# Mutating a minibinder against an archaeal PIN domain protein

The target is a PIN domain-containing protein from Archaea.

Target sequence: METHWVGNCEVNVVKVLVDTNFLLAPFSLGLDLFSELDRVIVAKYEVVVLDCVLRELKELARRGGKIGRMARSALELVDRANVKFCSFSCGGVDESILNYAKKVERCVVATNDRELRRKLREAGVAVVFLRQEDHLALDGEVL

Starting binder sequence: DELRRYYRRFRRIARRARRRGSAVGRRFLLYFDIFVIALAQGDAELSRVMVRLLKRAARELRAEEAAQ

All structures and effects described here come from computation, and none from experiment.

## Helix 2 and the start of helix 3

Problem: In helix 2 of the binder, Asp33 packs against target Arg80 and forms a salt bridge with it. How does Asp33Glu compare with the parent, meaning the best design so far?

Solution: Predicted binding is reduced, and the parent stays. The complex cannot be modelled with confidence, so the new contacts are unknown. Glutamate keeps the charge, which suggests that its extra length is the difficulty here.

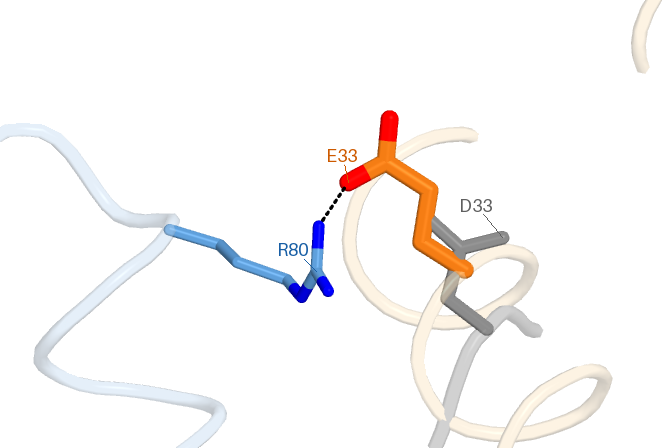
Asp33Glu beside target Arg80, with the old side chain in gray, the new one in orange and target residues in blue. Here and below, any dashes link polar atoms that lie close in one sampled model; the text goes by what most predictions agree on, which may be fewer bonds.

Problem: Binder Val36, also in helix 2, has no consistent contact with the target. What does Val36Ala do?

Solution: The design comes out ahead in the prediction and becomes the parent. Ala36 makes no steady contact either, but binder Ile34 trades target Leu77 for Ser73, and binder Glu60 now packs against target Ser35. Alanine suits a helix better than valine does, so the benefit may be indirect.

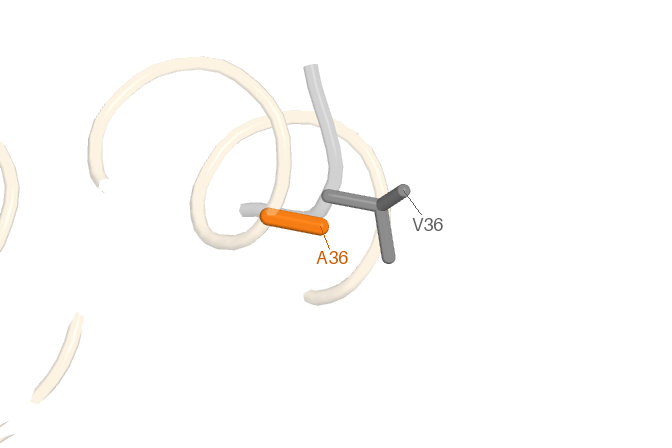
Val36Ala, with no target residue near enough to show.

Problem: With Ala36 in place, binder Asp33 still pairs with target Arg80. How does Asp33Glu fare in this setting?

Solution: It is a poorer predicted binder and is dropped. Glu33 retains the salt bridge, so the contacts do not explain the loss.

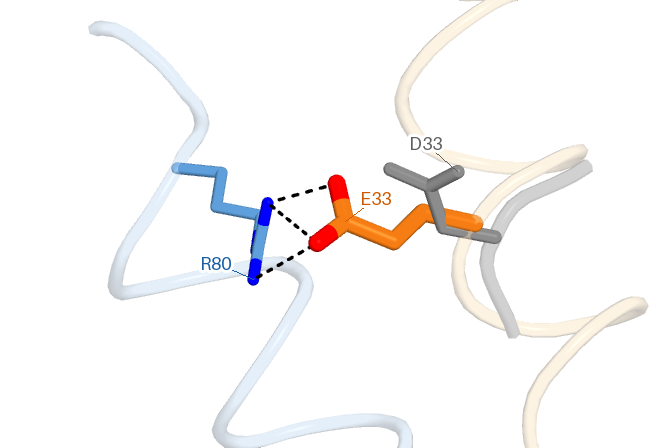
Asp33Glu and target Arg80 in the Ala36 background.

Problem: Binder Ile34 in helix 2 rests against target Phe27, Ser73 and Glu76. What follows from Ile34Val?

Solution: Predicted binding is sharply reduced, and Ile34 is kept. No reliable bound arrangement emerges. Valine is just one carbon smaller, but that carbon may be needed to fill the space beside the target's Phe27 ring.

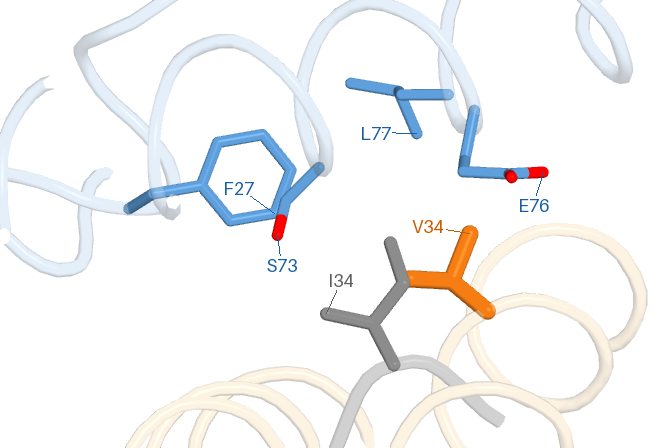
Ile34Val among target Phe27, Ser73, Glu76 and Leu77.

Problem: Binder Ala44, at the start of helix 3, makes no steady target contact. What is the effect of Ala44Pro?

Solution: Predicted binding is essentially unchanged, so the parent stands. Pro44 also stays off the target. Binder Glu45 gains a salt bridge to target Arg69, binder Ile34 shifts from target Ser73 back to Leu77, and binder Glu60 loses its packing on target Ser35. Proline is often tolerated in a helix's first turn, which may explain the neutral result.

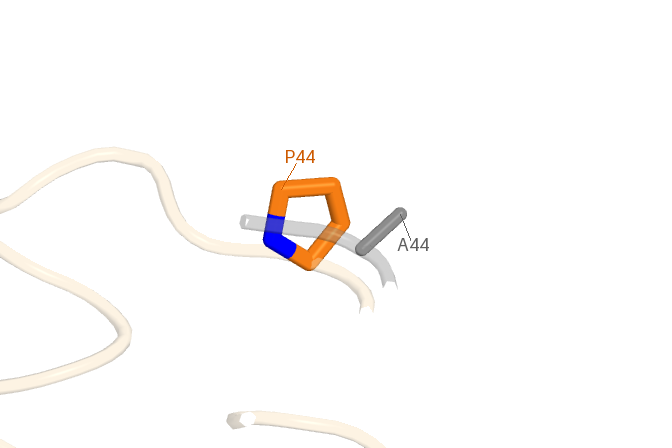
Ala44Pro, with no target residue close enough to draw.

## Around target Asp32 and Phe34

Problem: Binder Tyr31 in helix 2 packs against target Asp32 and hydrogen-bonds to it. How does Tyr31His compare?

Solution: The mutation is computed to be favorable and is carried forward. His31 only grazes target Asp32, Phe34 and Leu77. However, binder Arg27, Leu30 and Asp33 gain packing on target Ser35, Phe34 and Arg80, respectively, while the Ile34–Ser73 and Glu60–Ser35 packing is lost. Helix 2 may settle differently, though histidine's own contacts do not account for the gain.

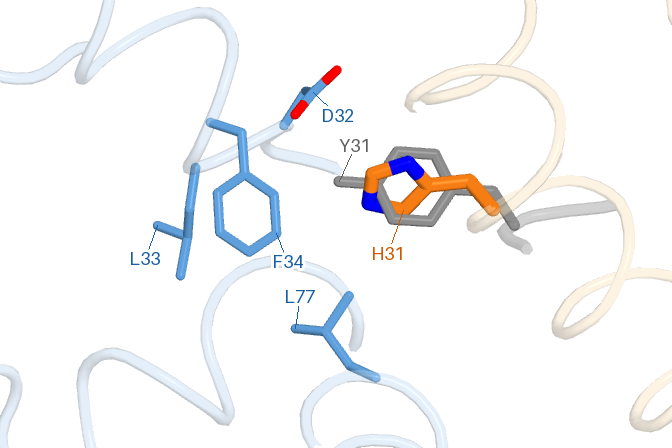
Tyr31His near target Asp32, Leu33, Phe34 and Leu77.

Problem: Binder Arg27 in helix 2 forms salt bridges with target Asp32 and Asp38 and lies against Phe34 and Ser35. What happens with Arg27Leu?

Solution: The design falls far behind in the prediction and is discarded. Its placement on the target is uncertain. Leucine can pack but cannot pair with carboxylates, so this acidic patch probably needs the positive charge.

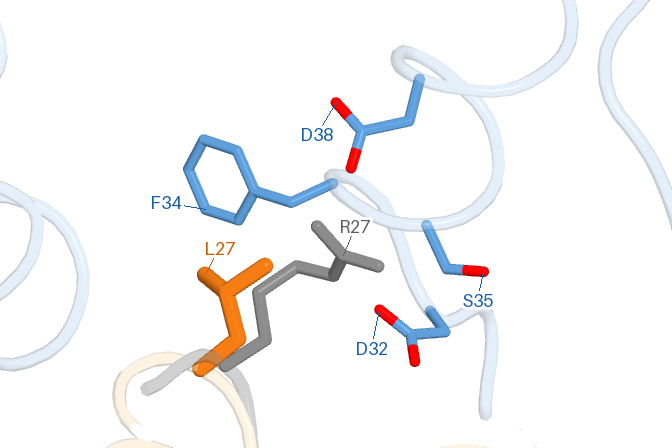
Arg27Leu with target Asp32, Phe34, Ser35 and Asp38.

Problem: Binder Glu60 in helix 3 hydrogen-bonds to target Ser35. What does the charge reversal Glu60Arg bring?

Solution: The design is about level with the parent in the prediction, and Glu60 stays. Arg60 packs against target Asp32 and Ser35 and forms a salt bridge with Asp32, while binder Arg27 loses its packing on Ser35. The new ion pair may merely offset the interactions given up.

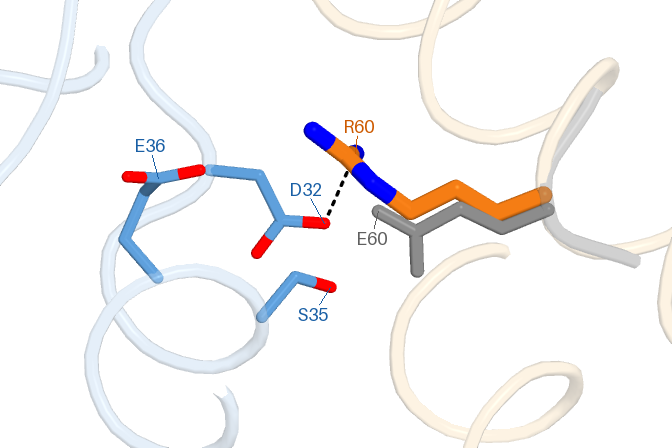
Glu60Arg near target Asp32, Ser35 and Glu36.

## Along helix 2

Problem: Binder Leu30 sits against target Phe34, Leu77 and Arg80. How does Leu30Phe fare?

Solution: It is a much poorer predicted binder, so Leu30 remains. The modelling yields no trustworthy complex. Both side chains are hydrophobic, so the likely problem is shape: a rigid ring may not fit where leucine does.

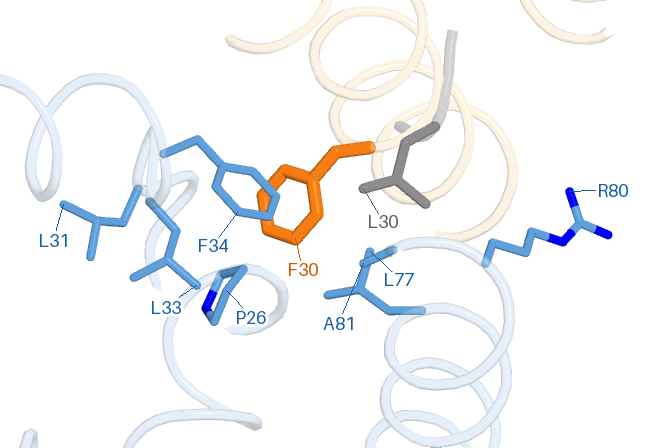
Leu30Phe surrounded by target residues including Phe34, Leu77 and Arg80.

Problem: Binder Leu39 has no stable contact with the target. What comes of Leu39Tyr?

Solution: Predicted binding is improved, and this design becomes the parent. Tyr39 has no stable contact either. Binder Ile34 regains target Ser73, while binder Asp33 loses its packing on target Arg80 but keeps the salt bridge. An effect within the binder is possible, but the contacts leave the cause open.

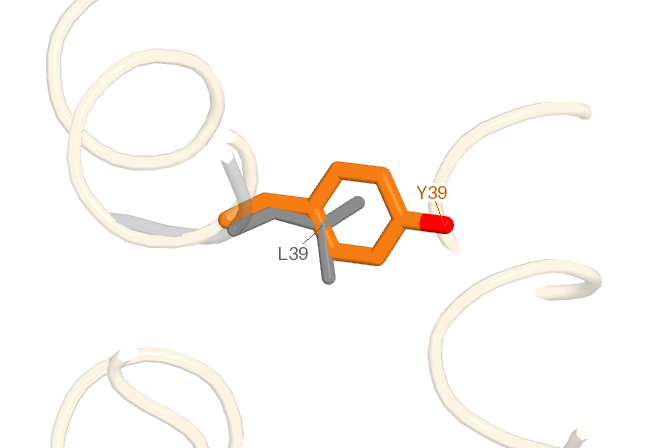
Leu39Tyr, with no target residue within drawing range.

Problem: The parent now carries His31, Ala36 and Tyr39, and its Asp33 is salt-bridged to target Arg80. What does Asp33Glu do here?

Solution: Predicted binding is about the same, and aspartate is retained. Glu33 makes the same salt bridge. Any cost of the longer side chain seems to depend on the surrounding sequence, and it brings no advantage in any background tested.

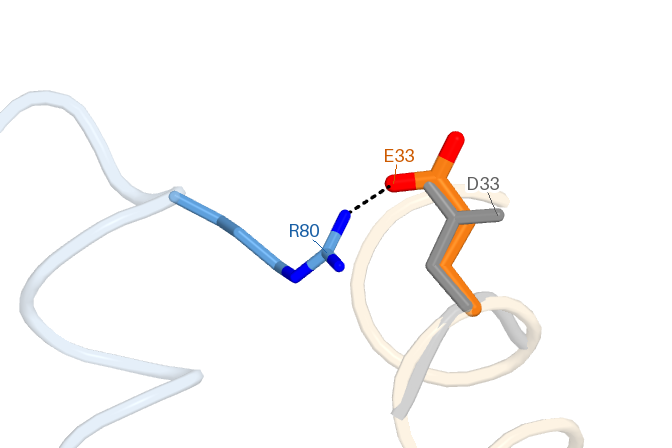
Asp33Glu and target Arg80 in the Tyr39 background.

## Helix 3 and the loop before it

Problem: Binder Leu53 in helix 3 packs against target Pro26, Gly30, Leu31 and Asp32. What is the result of Leu53Tyr?

Solution: The mutation is computed to be strongly unfavorable and is rejected. No dependable binding mode is found. Leucine lies close against a target loop, where there is probably no room for a larger ring with a polar tip.

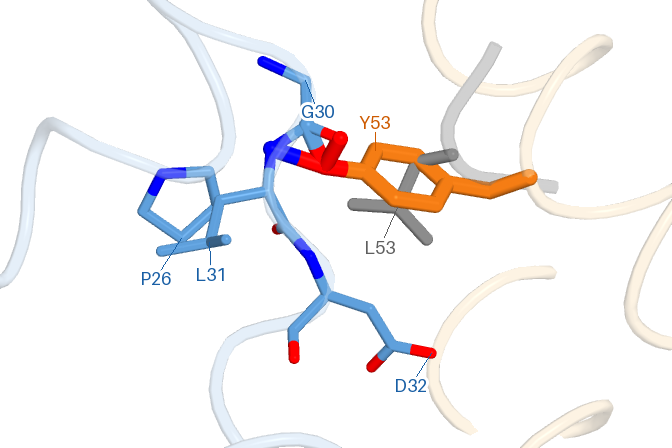
Leu53Tyr against target Pro26, Gly30, Leu31 and Asp32.

Problem: Binder Asp43, in the loop between helices 2 and 3, packs on target Arg69 and forms a salt bridge with it. How does Asp43Ser compare?

Solution: Predicted binding is greatly reduced, so Asp43 stays. Ser43 scarcely reaches Arg69. Binder Arg27 also loses its salt bridge to target Asp32, and binder Ile34 loses target Ser73. The ion pair with Arg69 probably anchors the loop in a way that neutral serine cannot.

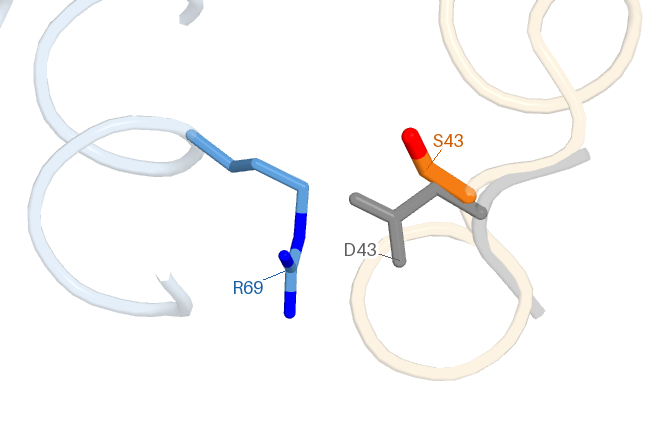
Asp43Ser beside target Arg69.

## The facing surfaces of helices 2 and 3

Problem: Binder His31 lightly brushes target Pro26, Asp32, Phe34 and Leu77. What does the reversion His31Tyr do?

Solution: Predicted binding is effectively unchanged, and His31 is kept. Tyr31 packs on target Pro26, Asp32 and Leu77 and hydrogen-bonds to Asp32 and the backbone of Leu33. These added contacts bring no net gain. Histidine's earlier advantage does not recur with Tyr39 present, so it may depend on context.

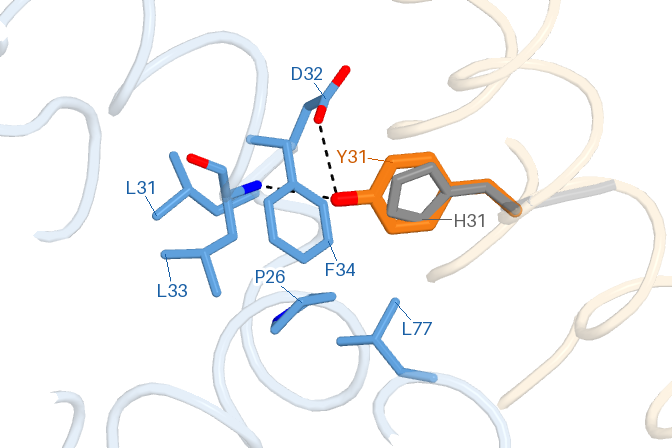
His31Tyr among target residues including Pro26, Asp32, Leu33 and Leu77.

Problem: Binder Ala38 in helix 2 makes no lasting target contact. What is the effect of Ala38Leu?

Solution: The design is a better predicted binder and becomes the parent. Leu38 only skims target Ser73, but binder Leu46 moves from target Phe27 onto Arg69 and Met70. The Arg27–Asp32 salt bridge and Ile34–Ser73 packing are lost. The added bulk may nudge Leu46 into a better position.

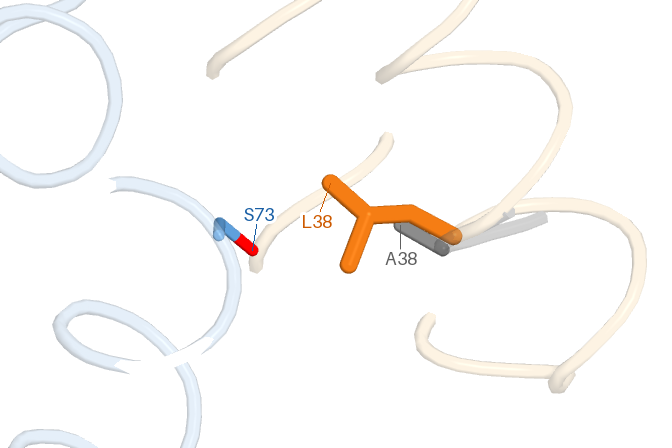
Ala38Leu near target Ser73.

Problem: Binder Glu60 hydrogen-bonds to target Ser35 and lies near the like-charged target Asp32. How does Glu60Lys fare?

Solution: The prediction puts it on a par with the parent, which is retained. Lys60 packs on target Ser35 and forms a salt bridge with Glu36, while binder Arg27 again loses its packing on Ser35. As with arginine, gains and losses appear to cancel.

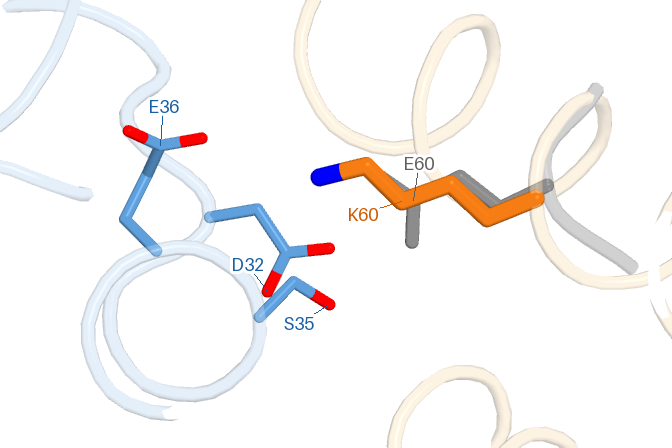
Glu60Lys near target Asp32, Ser35 and Glu36.

## The whole interface

The best design carries Tyr31His, Val36Ala, Ala38Leu and Leu39Tyr. It is a far better predicted binder than the starting design, and its interface is modelled with confidence.

Final binder sequence: DELRRYYRRFRRIARRARRRGSAVGRRFLLHFDIFAILYAQGDAELSRVMVRLLKRAARELRAEEAAQ

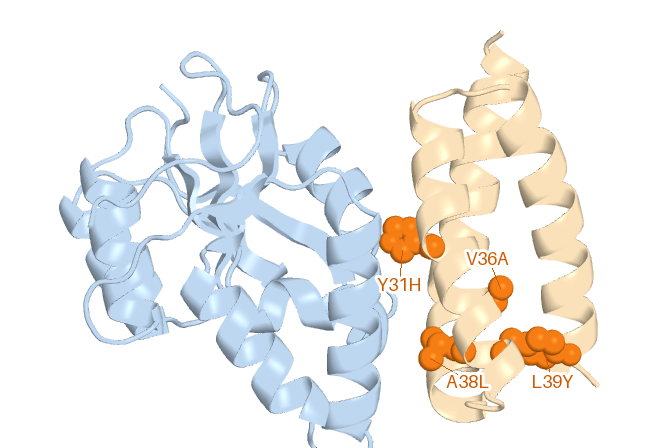
The final complex, with the target in pale blue, the binder in pale orange and the side chains that differ from the start as orange spheres.

The predictions favor closely fitted aliphatic side chains at the center of the interface. Binder Leu30 meets target Phe34, Leu77, Arg80 and Ala81; binder Ile34 meets target Phe27, Glu76 and Leu77; and binder Leu53 meets target Pro26 and the Gly30–Asp32 loop. Binder Val49 and Met50 also cover target Phe27, and binder Leu46 reaches target Met70, though these binder positions were not varied.

Around this center, the predictions favor complementary charges: binder Arg27 against target Asp38, Asp43 against target Arg69, and Asp33 against target Arg80. Binder Glu45, also untested, pairs with target Lys66 and Arg69. Position 60 accepts either charge, and position 31 takes histidine or tyrosine. Ala36, Leu38 and Tyr39 are favored despite little or no direct contact.

The changes to avoid, according to the predictions, are aromatic rings at binder positions 30 and 53, shortening Ile34, removing the charge of Arg27 or Asp43, and lengthening Asp33, which is neutral at best.